# Fifteen trials on an antibody Fv against a polyketide synthase fragment

The target is a polyketide synthase from Actinomycetes, and the sequence shown may be only one domain of it. Enzymes of this family build polyketides, a class of natural products that includes many antibiotics.

Target sequence: MRYQALMVRRFDEADADAVAGVFADHDATGLPARLGVAQRTLFHYQGLYFHLVQSDVEFLPRLYDARNDALIQDIDAKLRGYLRPYRKNEPAMAQSQATSFYQWHA

The binder is an antibody Fv, a heavy and a light variable domain. Prefixes H: and L: mark its residues; a residue without a prefix belongs to the target. Numbering runs sequentially along each chain as shown, not by an antibody scheme.

Starting design: VH: QVQLVQSGAEVKKPGSSVKVSCKASGGNLSNLTFIWVRQAPGQGLEWMGRIDAYDDFTNYAQKFQGRVTITADKSTTTAYMELSSLRSEDTAVYYCARRHNSPAGMVIGDWGQGTLVTVSS VL: DIQMTQSPSTLSASVGDRVTITCRASQSIHNLLAWYQQKPGKAPKLLIYKTDNLESGVPSRFSGSGSGTEFTLTISSLQPDDFATYYCQQYFRVSLTFGQGTKLEIK

Here is the predicted structure of the unmutated complex.
């Protein structure tokens, strides 16, 4: 995988099964694979939600280009009830992306 | 065990508002999620909304959006549900509840005793 | 919203009978389903969460099964204390929804 995108939010970890179910339904549509997603991994730790996407293409520009797709709108609406910004008044999805600052390959 | 004690029954006229309180005590209250559910006479259960007292994160049922306001006072471990523009069909027992302690999702664990709100002219 | 439909609406049974109550979701809720018992004049009480996990203190004669859109609550040998109304509830979506209830009457 050449590219990685990591998104960070807050959520109640008791909602992990519900969030996983929302993604499982979305991933079964085939749209993520068409956008170049090779692997999706969700982690949580102490109230933090980590969403790692691994791909051979840059995923976030493709996601932005697909922002008006009915399936993207649908999953976004479903997740809005669970996922919260890291800071209470912080706007916008784009501010949830972690910045890579080191990478190593064997 | 967490105990939930609600304010007393109320009789209201159509067009007015009601505010029901719910005080939580006992147990571990640091991550308290309050859930409001109502039950009209002889009818089933209807979810109204919830609040996480930690950060005031709220969700409301679409049916009540614009008429319901749920708030919490973390210092007194008390939640409030205010329903405005009351109609006769809002006559119901209003339950305050708490999310179950286990990491099982939004499963309702502890329930308050209920507050009867009667809306009549 | 995900609609939850229970059947039957009313069930009459005798002490010792095996009783089954069905709950159907309008779309998949995976296994994120709870069952509640409510006696007249009382608040509901949690029986089962995540389809088949028995809440502490609930008798083992109660069990749950199902997945996706079809779920059941079973009482293996009905006792007099089991006279109540039973509700299913999905918690897959933020907007929680309940079935309309099943009233269990003891003959």
């Amino acid at each position: 995988m050449r590219y990685q995108a990591l998104m960070v939010r807050r959520f109640d970890e008791a909602d992990a099964d519900a969030v996983a179910g929302v993604f499982a339904d979305h991933d079964a549509t085939g749209l993520p694979a068409r956008l170049g997603v090779a692997q999706r991994t969700l982690f949580h730790y102490q109230g933090l939600y980590f969403h790692l996407v691994q791909s051979d293409v840059e995923f976030l520009p493709r996601l932005y280009d697909a922002r008006n797709d009915a399936l993207i709108q649908d999953i976004d609406a479903k997740l809005r009830g669970y996922l919260r910004p890291y800071r209470k008044n912080e706007p916008a999805m784009a501010q949830s992306q972690a910045t890579s600052f080191y990478q190593w390959h064997a | 065990q967490v105990q939930l004690v609600q304010s007393g029954a109320e009789v209201k006229k159509p067009g007015s508002s009601v505010k029901v309180s719910c005080k939580a005590s006992g147990g571990n209250l640091s991550n308290l999620t309050f859930i409001w559910v109502r039950q009209a006479p002889g009818q089933g259960l209807e979810w109204m909304g919830r609040i996480d007292a930690y950060d005031d994160f709220t969700n409301y049922a679409q049916k009540f959006q614009g008429r319901v306001t749920i708030t919490a006072d973390k210092s007194t471990t008390t939640a409030y549900m205010e329903l405005s523009s009351l109609r006769s069909e809002d006559t119901a027992v209003y339950y305050c509840a708490r999310r179950h302690n286990s990491p099982a999702g939004m499963v309702i664990g502890d329930w308050g005793q209920g507050t009867l709100v009667t809306v009549s002219s | 919203d995900i609609q939850m439909t229970q059947s039957p609406s009313t069930l009459s049974a005798s002490v010792g009978d095996r009783v089954t109550i069905t709950c159907r979701a309008s779309q998949s809720i995976h296994n994120l389903l709870a069952w509640y018992q409510q006696k007249p004049g009382k608040a509901p009480k949690l029986l089962i969460y995540k389809t088949d996990n028995l809440e502490s203190g609930v008798p083992s004669r109660f069990s749950g099964s199902g997945s996706g859109t079809e779920f059941t609550l079973t009482i293996s040998s009905l006792q007099p204390d089991d006279f109540a109304t039973y509700y299913c509830q999905q918690y897959f979506r933020v907007s929680l929804t309940f079935g309309q209830g099943t009233k269990l009457e003891i003959k």

The site combines an acidic stretch (Asp12, Asp15, Asp17), a small greasy patch (Ala18, Gly21, Val22) and a basic stretch (Lys78, Arg80, Arg84, Lys88) with Gly81 and Tyr82 in its midst. In the starting design, H:Asp52 and H:Asp55 form salt bridges with Arg84, and H:Phe57 lies against Gly81 and Arg84. H:Arg99 pairs with Asp12, and L:Lys50 with Asp17. L:Leu32 and L:Phe92 cover the greasy patch, while L:His30 hydrogen-bonds to Asp25 and the backbone of Gly21.

Every structure and every effect on binding described here is computed, and none has been tested in the laboratory. Each trial edits the current lead, which at first is the starting design.

**Trial 1.** The edit is H:D55E/H:F57P, both in CDR-H2. The predicted grip of the H:D55E/H:F57P variant on the target loosens, so the starting design remains the current lead. H:Asp55 held Arg84 in a salt bridge; H:Glu55 pairs with Lys88 instead. H:Phe57 covered Gly81 and Arg84, whereas H:Pro57 reaches only Arg84. The backbone hydrogen bond between H:Gly105 and Ala14 also disappears. Proline is smaller than phenylalanine and not aromatic, which may explain the reduced cover, but the two edits cannot be separated.

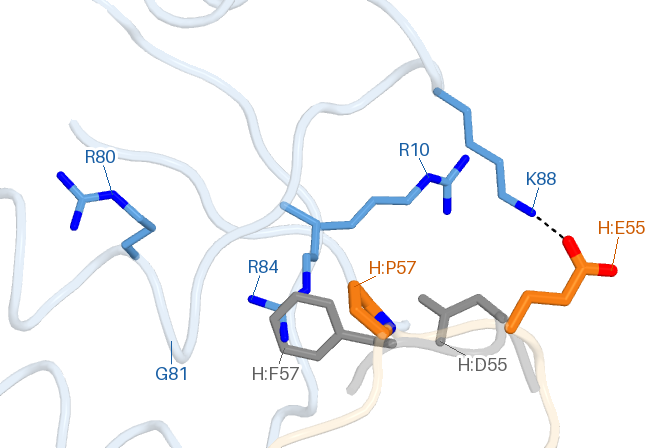
H:D55E/H:F57P, with target residues Arg10, Arg80, Gly81, Arg84 and Lys88; the old side chains are gray, the new ones orange and the target's residues blue. Each close-up shows one of several predicted models, with close polar atoms joined by dashes; some don't hold up in repeat predictions, and the text doesn't count them.

**Trial 2.** The edit is H:T33N/H:D52L/L:L32N, spread over CDR-H1, CDR-H2 and CDR-L1. Relative to the current lead, it is predicted to weaken the association with the target greatly, and the lead is unchanged. H:Thr33 only grazed Asp12. H:Asp52 sat near Asp12, a like charge, but also formed a salt bridge with Arg84. L:Leu32 rested on Asp17 and Ala18. The model does not place the variant reliably, so its new contacts cannot be read. One likely factor is that leucine at H:52 has no charge with which to pair with Arg84.

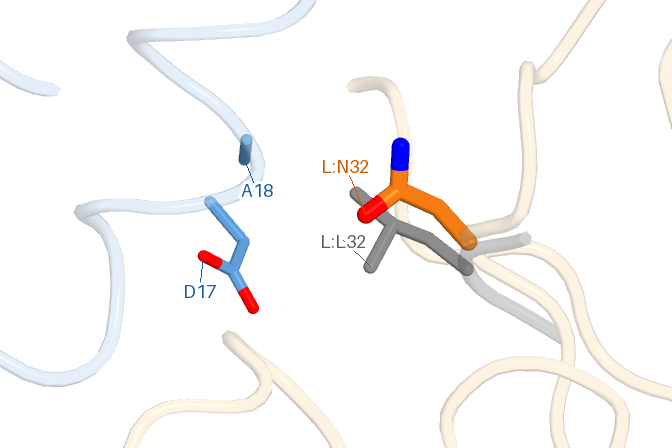
L:L32N, with target residues Asp17 and Ala18.

**Trial 3.** The edit is L:L32D/L:R93F, in CDR-L1 and CDR-L3. According to the prediction, this variant binds the target far worse than the current lead, which stays in place. L:Leu32 covered Asp17 and Ala18; L:Arg93 lay along Lys78 despite their matching positive charges. No trustworthy pose shows what replaces these contacts. Aspartate at L:32 probably costs the greasy contact that leucine supplied. The contribution of L:Phe93 remains unresolved.

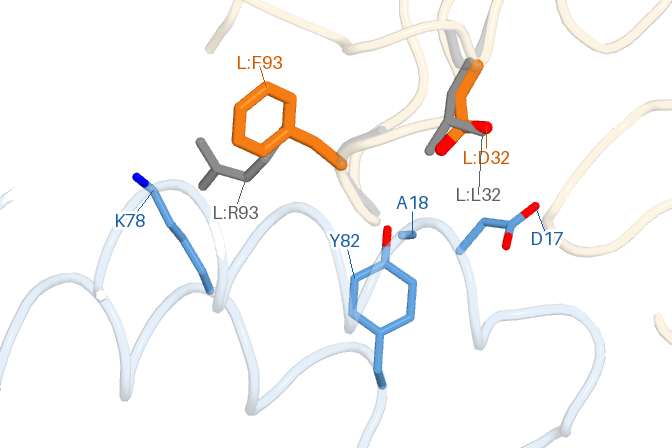
L:L32D/L:R93F laid onto the earlier design's pose, with target residues Asp17, Ala18, Lys78 and Tyr82.

**Trial 4.** The edit is H:M106L/L:F92L, in CDR-H3 and CDR-L3. Scoring of this variant against the target places it above the current lead in predicted binding, so it becomes the new lead. L:Phe92 touched Ala18, Gly21 and Val22; L:Leu92 keeps the first two and the backbone hydrogen bond to Tyr82. H:Met106 brushed Asp15, and H:Leu106 brushes Tyr82 as well. Leucine is smaller than phenylalanine but still hydrophobic, so it may suit this small patch. Which edit matters more is unknown.

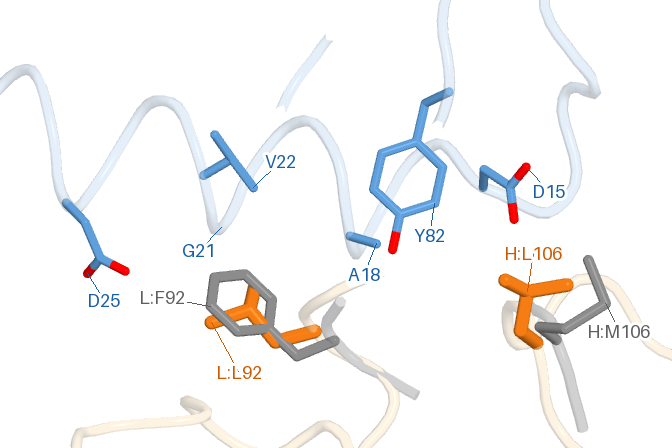
H:M106L/L:F92L, with target residues Asp15, Ala18, Gly21, Val22, Asp25 and Tyr82.

**Trial 5.** The edit is H:D55M/L:H30Q, in CDR-H2 and CDR-L1. Following it, the binder is predicted to bind the target much more weakly, and the trial 4 design remains the lead. H:Asp55 formed a salt bridge with Arg84. L:His30 lay on Gly21 and hydrogen-bonded to its backbone and to Asp25. The variant's pose is too uncertain to show what survives. Methionine is uncharged and cannot replace the salt bridge, which is a plausible part of the loss.

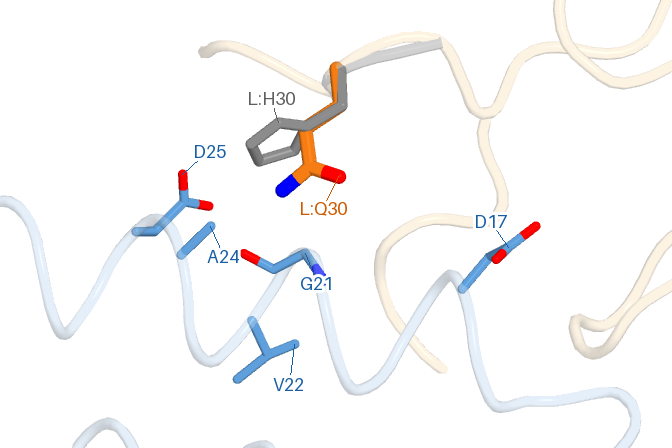
L:H30Q laid onto the earlier design's pose, with target residues Asp17, Gly21, Val22, Ala24 and Asp25.

**Trial 6.** The edit is H:D55R/H:F57V/L:L92K, two changes in CDR-H2 and one in CDR-L3. The effect on predicted binding, judged against the current lead, is a large reduction; the lead does not change. H:Asp55 paired with Arg84, H:Phe57 covered Gly81, Tyr82 and Arg84, and L:Leu92 sat on Ala18 and Gly21. The new interface cannot be modelled with confidence. Arginine at H:55 would bring a positive charge towards Arg84, so repulsion may contribute, though three edits changed together.

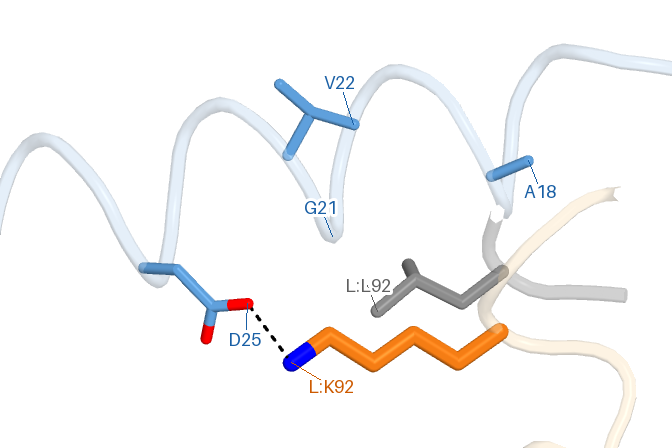
L:L92K, with target residues Ala18, Gly21, Val22 and Asp25.

**Trial 7.** The edit is H:F57G/H:G105A, in CDR-H2 and CDR-H3. The predicted grip of this variant on the target loosens greatly, and the trial 4 design is kept. H:Phe57 spread over Gly81, Tyr82 and Arg84, while H:Gly105 shared a backbone-to-backbone hydrogen bond with Ala14. With no dependable pose, the fate of that bond is unknown. Glycine has no side chain to cover the surface that phenylalanine covered, which probably hurts.

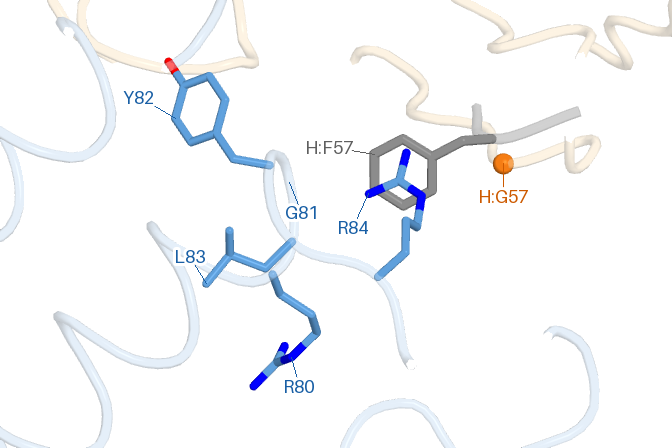
H:F57G, with target residues Arg80, Gly81, Tyr82, Leu83 and Arg84.

**Trial 8.** The edit is H:N31H/H:P103G, in CDR-H1 and CDR-H3. Relative to the current lead, it is predicted to strengthen the association with the target, and it becomes the new lead. H:Asn31 had no steady contact; H:His31 hydrogen-bonds to Asp12. The unedited H:Tyr54 also gains a hydrogen bond to Asp12. H:Pro103 grazed Ala14 and Asp17, and H:Gly103 grazes only Ala14. The added polar contacts with Asp12 may account for the gain, but the glycine's share is not isolated.

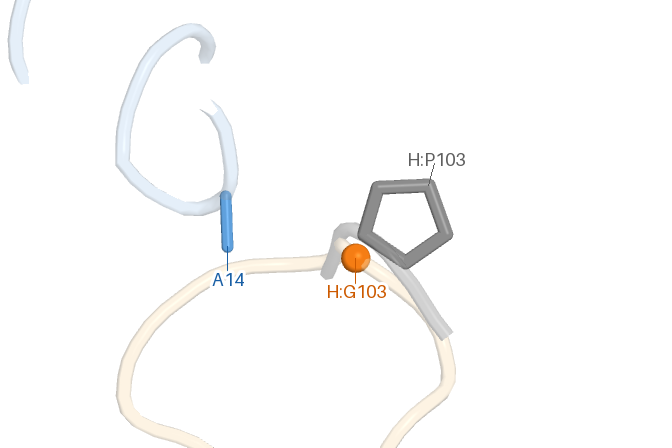
H:P103G, with target residue Ala14.

**Trial 9.** The edit is H:F57S/L:K50R, in CDR-H2 and CDR-L2. According to the prediction, this variant binds the target far worse than the current lead, so the trial 8 design stays. H:Phe57 covered Gly81, Tyr82 and Arg84, and L:Lys50 formed a salt bridge with Asp17. The variant's contacts are not resolved. Arginine keeps lysine's positive charge, whereas serine is small and polar, so the lost aromatic cover is the likelier problem, though not a proven one.

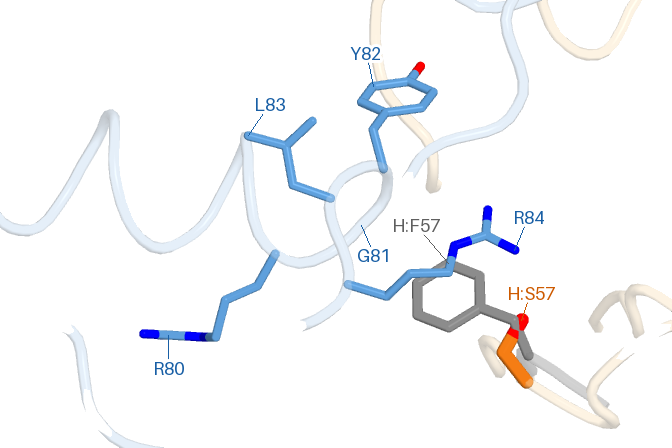
H:F57S laid onto the earlier design's pose, with target residues Arg80, Gly81, Tyr82, Leu83 and Arg84.

**Trial 10.** The edit is H:F57W/H:G105E/L:S28E, in CDR-H2, CDR-H3 and CDR-L1. Scoring of this variant places it far below the current lead in predicted binding, and the lead holds. H:Phe57 lay over Gly81, Tyr82 and Arg84, H:Gly105 bonded backbone to backbone with Ala14, and L:Ser28 grazed Asp25. The model settles on no clear arrangement for the replacements. Tryptophan is aromatic but larger than phenylalanine, so it may not fit the same space; the two glutamates could equally be to blame.

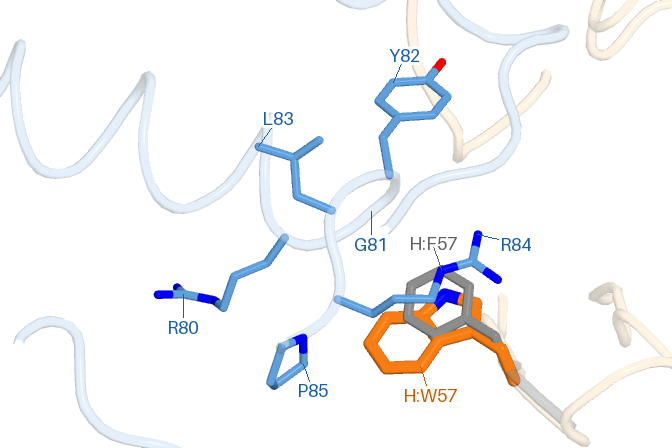
H:F57W laid onto the earlier design's pose, with target residues Arg80, Gly81, Tyr82, Leu83, Arg84 and Pro85.

**Trial 11.** The edit is H:N28D/L:N31K/L:R93L, in CDR-H1, CDR-L1 and CDR-L3. Following it, the binder is predicted to bind the target more strongly, and this variant becomes the lead. Positions H:28 and L:31 have no steady target contact before or after. L:Arg93 lay against Lys78 with a like charge close by; L:Leu93 keeps the contact without the charge. Relief of that repulsion is a reasonable explanation, though the other two edits could also contribute.

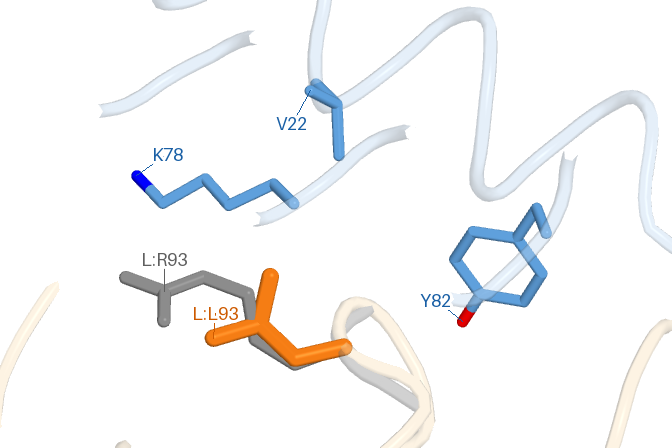
L:R93L, with target residues Val22, Lys78 and Tyr82.

**Trial 12.** The edit is L:Q27Y/L:L32A, both in CDR-L1. The effect on predicted binding, judged against the current lead, is a large reduction, so the trial 11 design is retained. L:Gln27 merely grazed Lys78, while L:Tyr27 hydrogen-bonds to both Asp25 and Lys78. L:Leu32 rested on Asp17 and Ala18, but L:Ala32 has no steady contact. Alanine is probably too small to fill leucine's place, and the new hydrogen bonds do not make up the difference.

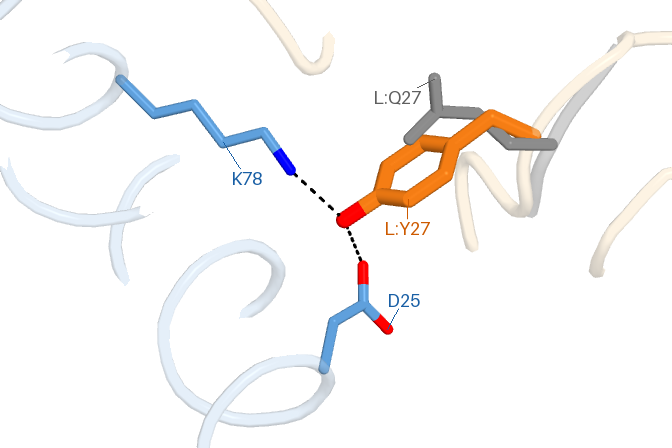
L:Q27Y, with target residues Asp25 and Lys78.

**Trial 13.** The edit is H:L106M/L:L93N, in CDR-H3 and CDR-L3. The predicted grip of this variant on the target loosens, and the lead is unchanged. L:Leu93 lay firmly on Lys78; L:Asn93 only skims Lys78 and Tyr82. H:Met106 loses leucine's light touch on Tyr82. Elsewhere, H:Arg99 no longer rests on Ala14 and L:Tyr91 loses its backbone hydrogen bond to Tyr82, although H:Arg50 gains one to the backbone of Gly81. Asparagine is more polar than leucine, which may explain the thinner contact at L:93.

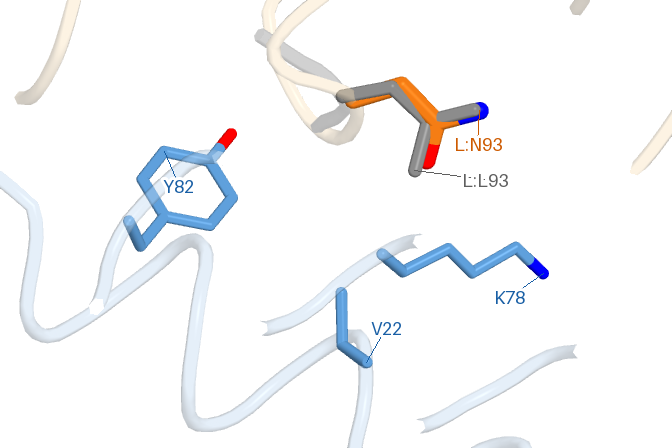
L:L93N, with target residues Val22, Lys78 and Tyr82.

**Trial 14.** The edit is H:Y54D/L:L93S, in CDR-H2 and CDR-L3. Relative to the current lead, it is predicted to weaken the association with the target, and the trial 11 design stays. H:Tyr54 hydrogen-bonded to Asp12; H:Asp54 has no steady contact, and H:His31 loses its own bond to Asp12. L:Leu93 covered Lys78, while L:Ser93 just grazes Tyr82. A negative side chain at H:54 probably repels Asp12, though the light-chain edit may also cost binding.

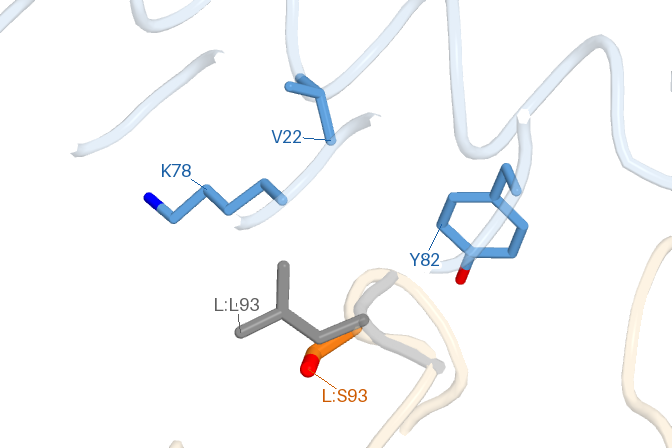
L:L93S, with target residues Val22, Lys78 and Tyr82.

**Trial 15.** The edit is H:D55R/H:R99S, in CDR-H2 and CDR-H3. According to the prediction, this variant binds the target far worse than the current lead. H:Asp55 paired with Arg84; H:Arg55 turns to Asp12 and the backbone of Phe11. H:Arg99 held Asp12 and Asp15 in salt bridges, but H:Ser99 makes no steady contact. H:His31 loses its bond to Asp12, and H:Asp52 its salt bridge with Arg84. New hydrogen bonds from H:Arg50 and H:Asn59 to the backbone of Gly81 do not compensate. Serine has no charge to offer the two aspartates, a likely part of the loss.

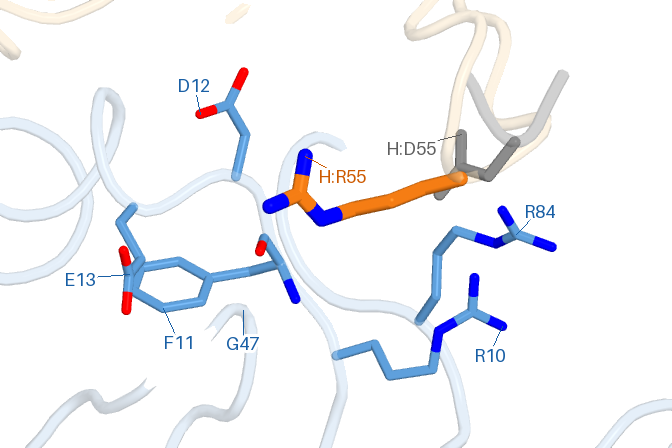
H:D55R, with target residues Arg10, Phe11, Asp12, Glu13, Gly47 and Arg84.

The overall best is therefore the trial 11 design, which combines the edits of trials 4, 8 and 11. It is predicted to bind far better than the starting design.

Final design: VH: QVQLVQSGAEVKKPGSSVKVSCKASGGDLSHLTFIWVRQAPGQGLEWMGRIDAYDDFTNYAQKFQGRVTITADKSTTTAYMELSSLRSEDTAVYYCARRHNSGAGLVIGDWGQGTLVTVSS VL: DIQMTQSPSTLSASVGDRVTITCRASQSIHKLLAWYQQKPGKAPKLLIYKTDNLESGVPSRFSGSGSGTEFTLTISSLQPDDFATYYCQQYLLVSLTFGQGTKLEIK

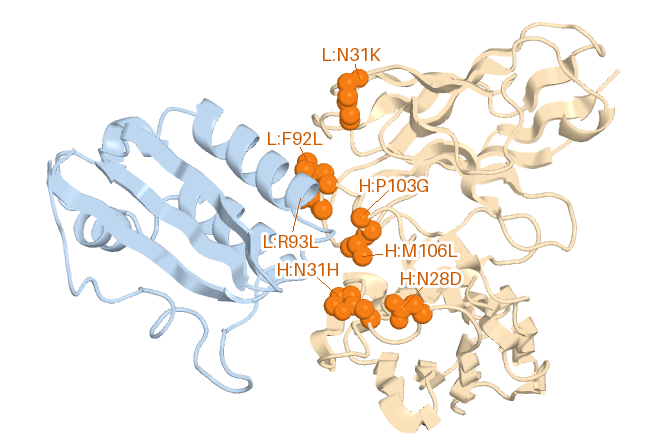
The whole final complex, with the target pale blue, the binder pale orange and the side chains that differ from the start shown as orange spheres.

**What this target wants from a binder**

The predictions favor matching charge to each side of the site. Towards Arg84, they favor aspartate at H:55 and H:52; glutamate, methionine and arginine at H:55 all accompany losses, as does leucine at H:52. Towards the acidic stretch, they favor arginine at H:99, with histidine at H:31 and tyrosine at H:54 hydrogen-bonding to Asp12. Lysine at L:50 pairs with Asp17, and its one replacement, arginine, was tried only alongside a damaging change at H:57.

Between the charges, shape and greasiness count. Phenylalanine at H:57 looks hard to replace: proline, valine, glycine, serine and tryptophan all appear in weaker variants, though never alone. Leucine is favored at L:32, where asparagine, aspartate and alanine all coincide with large losses, and at L:92, where lysine does too. At L:93, leucine is favored over arginine, asparagine and serine; phenylalanine was tried only beside L:L32D, so it remains unjudged. Histidine at L:30 and glycine at H:105 are best kept, on thinner evidence.

What to avoid, then, is positive charge facing Arg84 or Lys78, negative charge facing Asp12, and small or polar side chains where leucine or phenylalanine covers the surface. Because every trial combined edits, these are preferences to test one at a time.